# Mutating a minibinder against Spiroplasma thiol peroxidase

The target is thiol peroxidase from Spiroplasma.

Target sequence: MLQLTIKGKPVHIKNEIIKVGDTLSFSAVNKKMDNMNLEQFNNKFKIISSVPSIDTKTCALQTIHFNKEATKLKDLVIITISKDLPFAQSRFCEKLKMNNNFHIWSDYRNNENNFSNTTNLLIDEIQLLARTISIVDKNNKVIYLQIVKEVTLEPNYDEVLKFIKTLT

Starting binder: MERLTDEEVEKYIRFFRAAGLEEAVEEIERGGGSKGLMDIIARMDPNATVEEVREVLAAGEKKPENMVDMLREAYRAIQQ

All structures here, and every verdict on whether a mutation helps or hurts binding, are computed rather than measured.

## N47V, V53S, D69Q

In the starting binder, our current lead, loop residue N47 grazes target R91, V53 in helix 4 rests against target F87, and D69 in helix 5 forms a salt bridge with target R109. This candidate's predicted affinity falls far below the lead's.

No reliable binding pose emerges. Losing both a hydrophobic contact and a charge pair could explain that, though the mutations can't be judged separately.

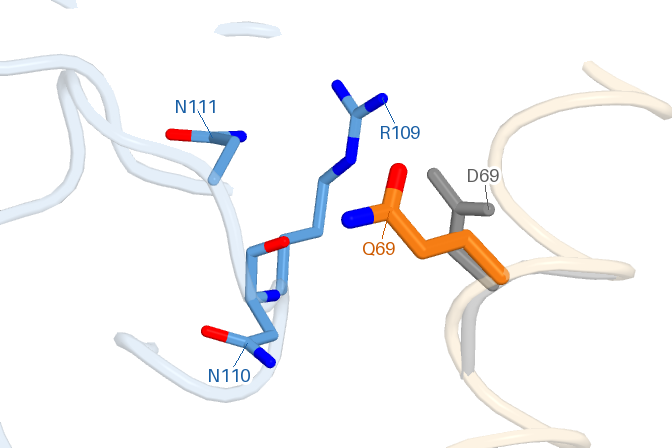
D69Q overlaid on the earlier pose near target R109, N110 and N111, with the old side chain gray, the new one orange and target residues blue. Dashes in these pictures mark polar contacts in a single prediction; the discussion ignores those that don't recur across predictions.

## S34A, E52D, E73Q

Binder S34 has no consistent target contact, E52 in helix 4 lies against target R91 and pairs with its charge, and E73 brushes target Y108 and N110. When these mutations are modeled, the complex is strongly destabilized.

The binder's placement becomes uncertain. Aspartate keeps glutamate's charge but is one carbon shorter, so it may reach R91 poorly.

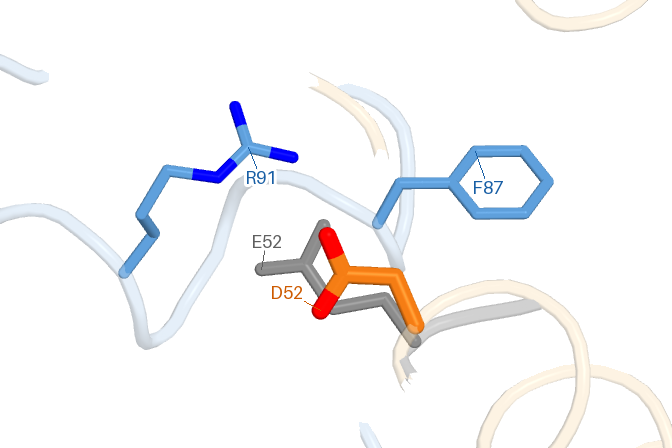
E52D overlaid on the earlier pose beside target F87 and R91.

## M44F, V53H, R76Y

On the binder, M44 in helix 3 only skims target L85, V53 contacts target F87, and R76 has no regular partner. The prediction is a probable large impairment.

The model finds no convincing arrangement. Rigid rings at 44 and 53 might crowd the target's L85 and F87, and histidine also brings polarity to a hydrophobic contact.

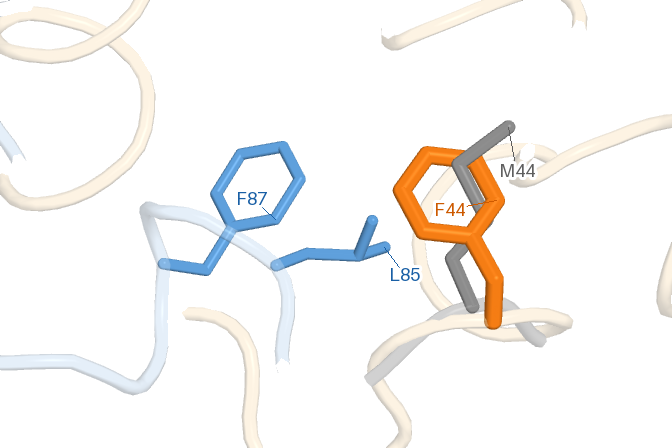
M44F superimposed on the earlier pose near target L85 and F87.

## I41A, M67Y, M70I

Binder I41 in helix 3 touches target F87. In helix 5, M67 meets target M33, while M70 spans target L85, P86, F87 and Y108. If tested, this candidate is expected to come out far behind the current lead.

It has no dependable pose. Three hydrophobic contacts change shape together: alanine offers little surface, tyrosine adds bulk, and isoleucine branches near the backbone, so it may lack methionine's reach.

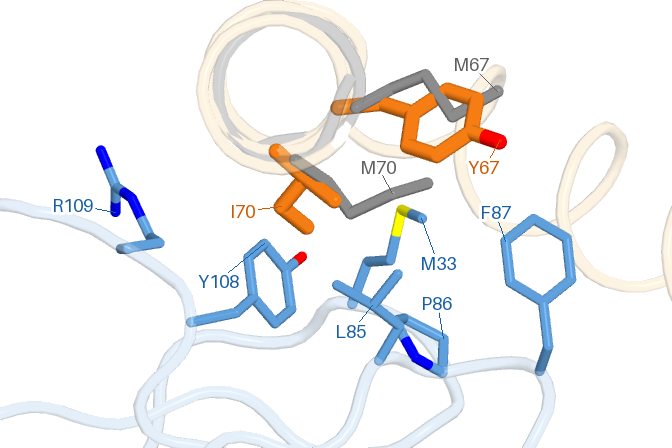
M70I and M67Y overlaid on the earlier pose with target M33, L85, P86, F87, Y108 and R109.

## N66W, D69W

Binder N66 in helix 5 hydrogen-bonds to target N35, R109 and the backbone of M33, and its neighbor D69 pairs with R109. The computed effect on binding is strongly negative.

No clear docking results. Two bulky tryptophans probably can't reproduce the polar network these short side chains make.

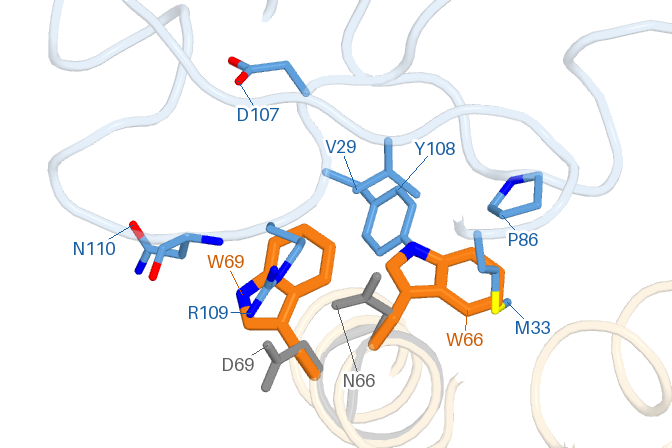
N66W and D69W placed on the earlier pose near target M33, Y108, R109 and N110.

## Y12R, M44L, M70W

Binder Y12 in helix 1 and M44 lightly touch target F87 and L85, respectively, while M70 covers target L85, P86, F87 and Y108. Predicted affinity drops sharply relative to the current lead.

The pose is unreliable. Tryptophan's double ring may be too large at 70, but either accompanying mutation could be responsible.

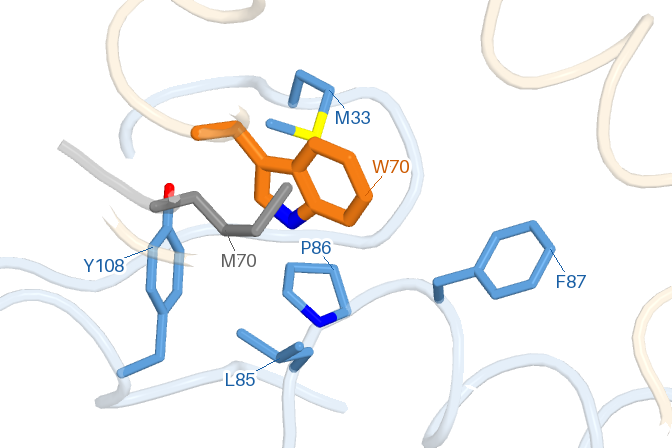
M70W among target M33, L85, P86, F87 and Y108.

## E52D, D69E

Binder E52 and D69 form salt bridges with target R91 and R109, respectively. With the first shortened and the second lengthened, the modeled complex is much less stable.

There is no trustworthy pose, even though both charges remain. Side-chain length probably matters, and E52D, now in two heavy losses, is the likelier suspect.

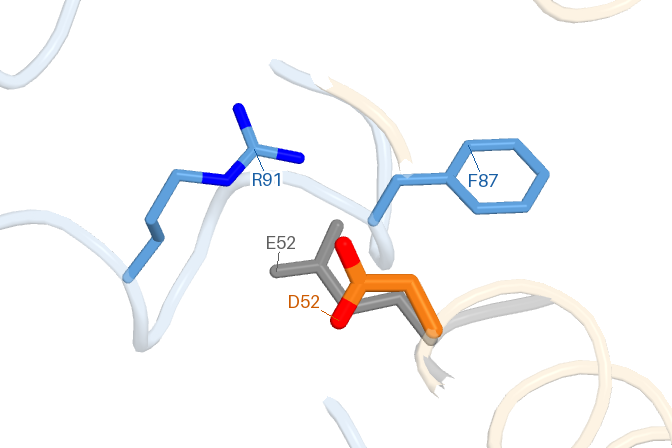
E52D laid over the earlier pose next to target F87 and R91.

## D45I, N66F

Binder loop residue D45 sits against target F87 and pairs with R91, while N66 hydrogen-bonds to target M33, N35 and R109. A large impairment is the computed verdict.

The binder finds no well-defined position. Neither new side chain can hydrogen-bond, so extra hydrophobic surface apparently doesn't repay the polar interactions it removes.

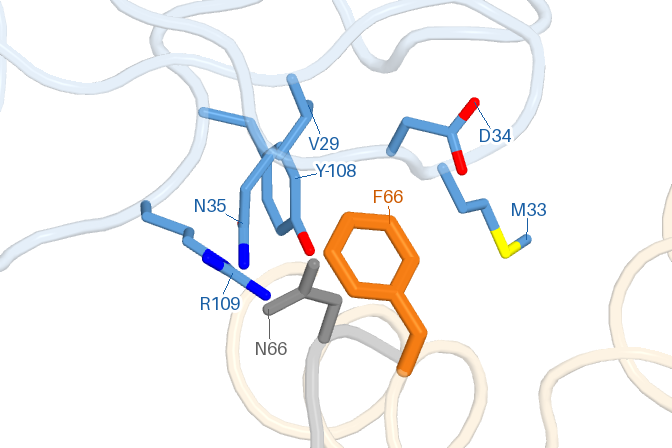
N66F near target M33, D34, N35, Y108 and R109.

## K63N, D69E, E73N

Binder loop residue K63 touches target M33 and forms a salt bridge with D34. Binder D69 pairs with target R109, and E73 grazes target Y108 and N110. In a test, this candidate is predicted to finish ahead, so it becomes the current lead.

N63 keeps the M33 contact and hydrogen-bonds to target D34 and the K32 backbone. E69 retains its salt bridge, lies along R109 and bonds to the N110 backbone, while N73 bonds to the Y108 backbone. Elsewhere, binder N47's backbone bonds to target R91, and binder M70 loses touch with F87.

The added hydrogen bonds plausibly explain the gain, though no single mutation can claim it. D69E is tolerated here, which strengthens the suspicion about E52D.

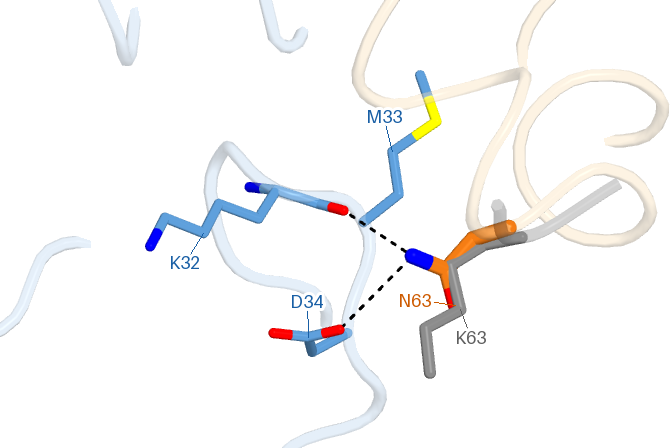
K63N beside target K32, M33 and D34.

## G60S, M70K

Binder G60 in helix 4 barely reaches target M33, and M70 now rests on target L85, P86 and Y108. The predicted effect on binding is heavily negative.

No credible pose appears. Lysine likely puts a charge into a hydrophobic patch, and serine may also crowd the space glycine left open.

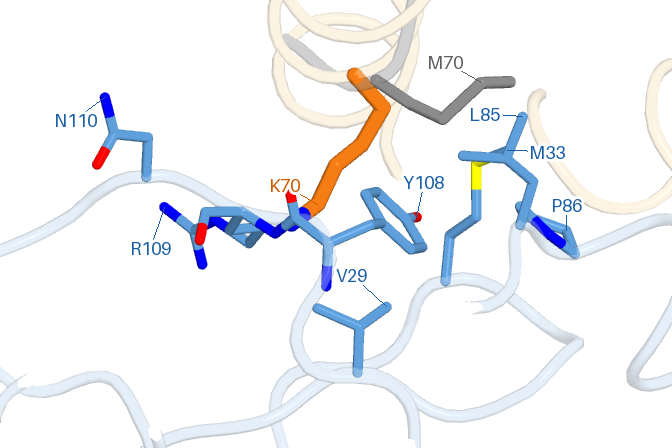
M70K overlaid on the earlier pose near target M33, L85, P86, Y108 and R109.

## I41L, E52L, A74V

Binder I41 contacts target F87, E52 pairs with target R91, and A74 in helix 5 sits against target L85. This candidate's computed affinity is far lower than the current lead's.

Its placement is unresolved. Leucine at 52 cannot form a salt bridge, and the other mutations may disturb close packing.

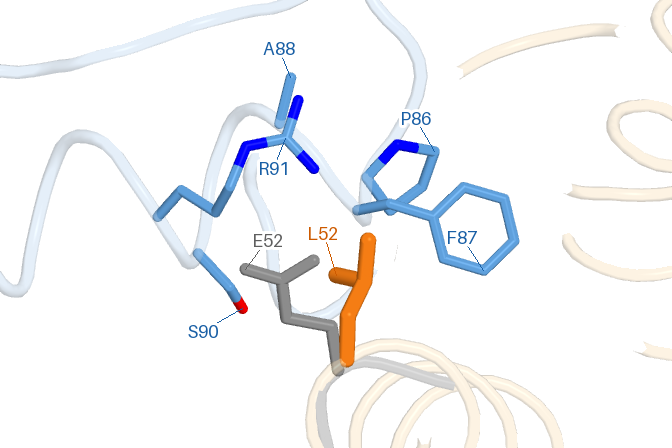
E52L superimposed on the earlier pose near target P86, F87, A88, S90 and R91.

## I41Q, E52L

Here binder I41, against target F87, turns polar, while E52, against target R91, turns hydrophobic. Modeling shows a destabilized complex, and the current lead stays.

Q41 has no lasting target contact, and L52 merely brushes F87. Binder D45 and A48 also leave F87, and N47 loses its bond to R91. Binder N63 and N66 gain contacts with target M33, and N66 with Y108, but these apparently can't offset the loosening around F87 and R91.

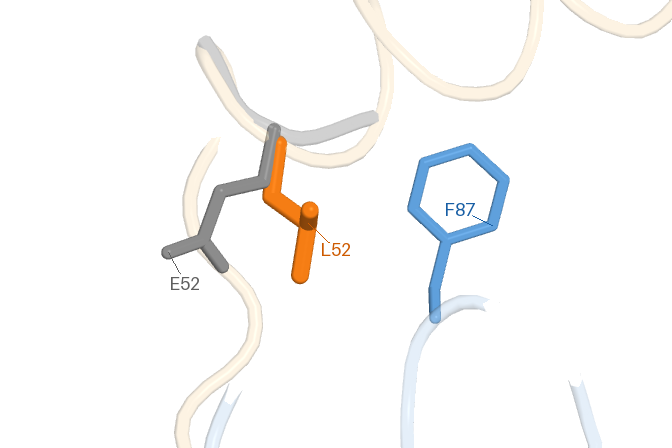
E52L near target F87, with the old binder laid onto the new pose.

## A48T, N63Y, E69W

Binder loop residue A48 touches target F87, N63 contacts target K32, M33 and D34, and E69 holds target R109 and N110. The model points to a probable severe impairment.

The binder adopts a different pose: Y63 lies against target I64, H65 and L161, W69 meets target T63, and T48 has no stable partner. Replacing two polar anchors with aromatics probably undermines the original site, and the new contacts don't appear to compensate.

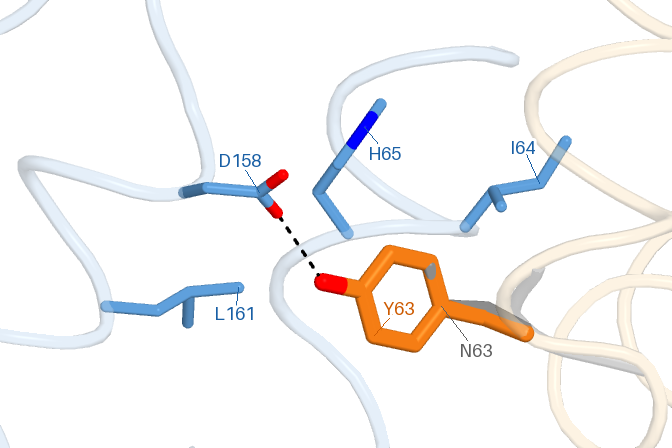
N63Y near target I64, H65, D158 and L161, with the old binder laid onto the new pose.

## M70F, A77R

Binder M70 contacts target L85, P86 and Y108, while A77, farther along helix 5, has no steady partner. If tested, this candidate is expected to beat the current lead, and both mutations carry forward.

F70 keeps those contacts and adds target M33 and F87, while R77 hydrogen-bonds to the backbone of target K83. In exchange, binder N63 loses its M33 contact, N66 its bond to N35, and N73 its bond to Y108. A single flat ring seems to fill this patch better than isoleucine, tryptophan or lysine, though R77 may share the credit.

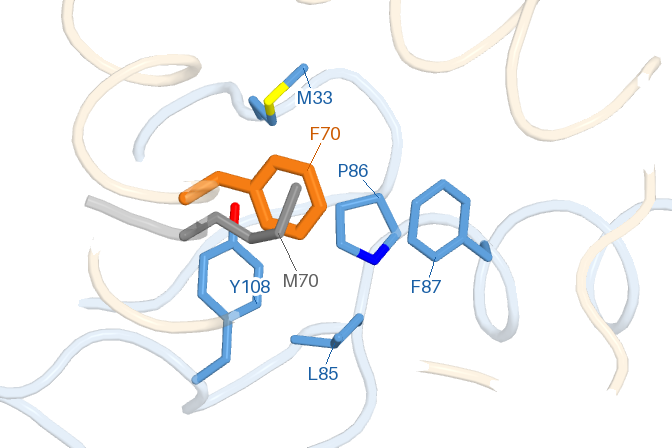
M70F among target M33, L85, P86, F87 and Y108.

## E29R, I41V, K62E

Binder E29 in helix 2 and K62 in helix 4 make no regular target contact, while I41 rests on target F87. The predicted effect on binding is positive, making this the current lead.

V41 still touches F87, R29 and E62 still have no steady partners, and binder N66 picks up a hydrogen bond to target R109. These contacts don't clearly explain the gain. Valine does preserve isoleucine's hydrophobic, beta-branched shape, unlike the alanine, leucine and glutamine tried here.

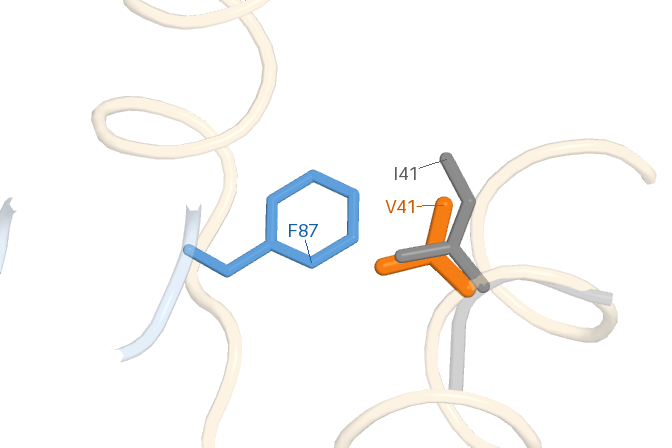
I41V next to target F87.

## The resulting design

The best design carries E29R, I41V, K62E, K63N, D69E, M70F, E73N and A77R. It is predicted to bind far better than the start, with a confidently modeled interface.

Final binder: MERLTDEEVEKYIRFFRAAGLEEAVEEIRRGGGSKGLMDIVARMDPNATVEEVREVLAAGEENPENMVEFLRNAYRRIQQ

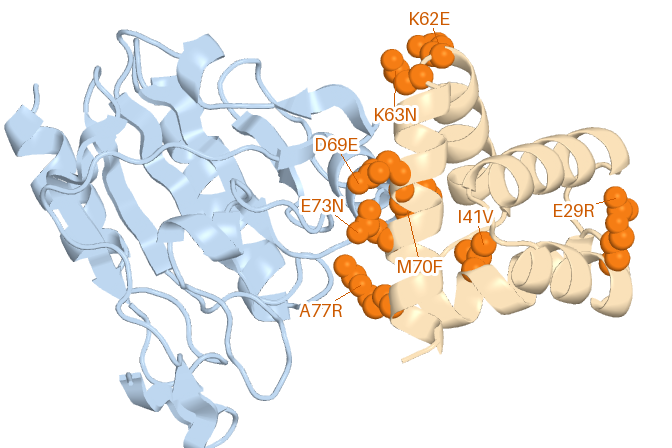
The final complex, with the target pale blue, the binder pale orange and side chains that differ from the start as orange spheres.

## What this target wants

The predictions favor close hydrophobic packing around target L85, P86 and F87. Binder V41, M44, A48, V53 and V56 surround F87, A74 meets L85, and F70 links all three to target M33 and Y108. Binder M67 adds to the M33 contact, and A59 rests on target K32.

Around that core, they favor polar side chains of suitable length: binder D45 and E52 paired with target R91, N66 bonding to target R109 and the M33 backbone, E69 along R109, and R77 reaching the K83 backbone. N63 and N73 arrived with a predicted gain, but their contacts don't persist in the final model.

The predictions discourage shortening or neutralizing binder E52, putting aromatics at 63, 66 or 69, making 41 or 53 polar, and placing a charged, beta-branched or oversized residue at 70. Every candidate combined mutations, so these preferences remain inferences about individual positions.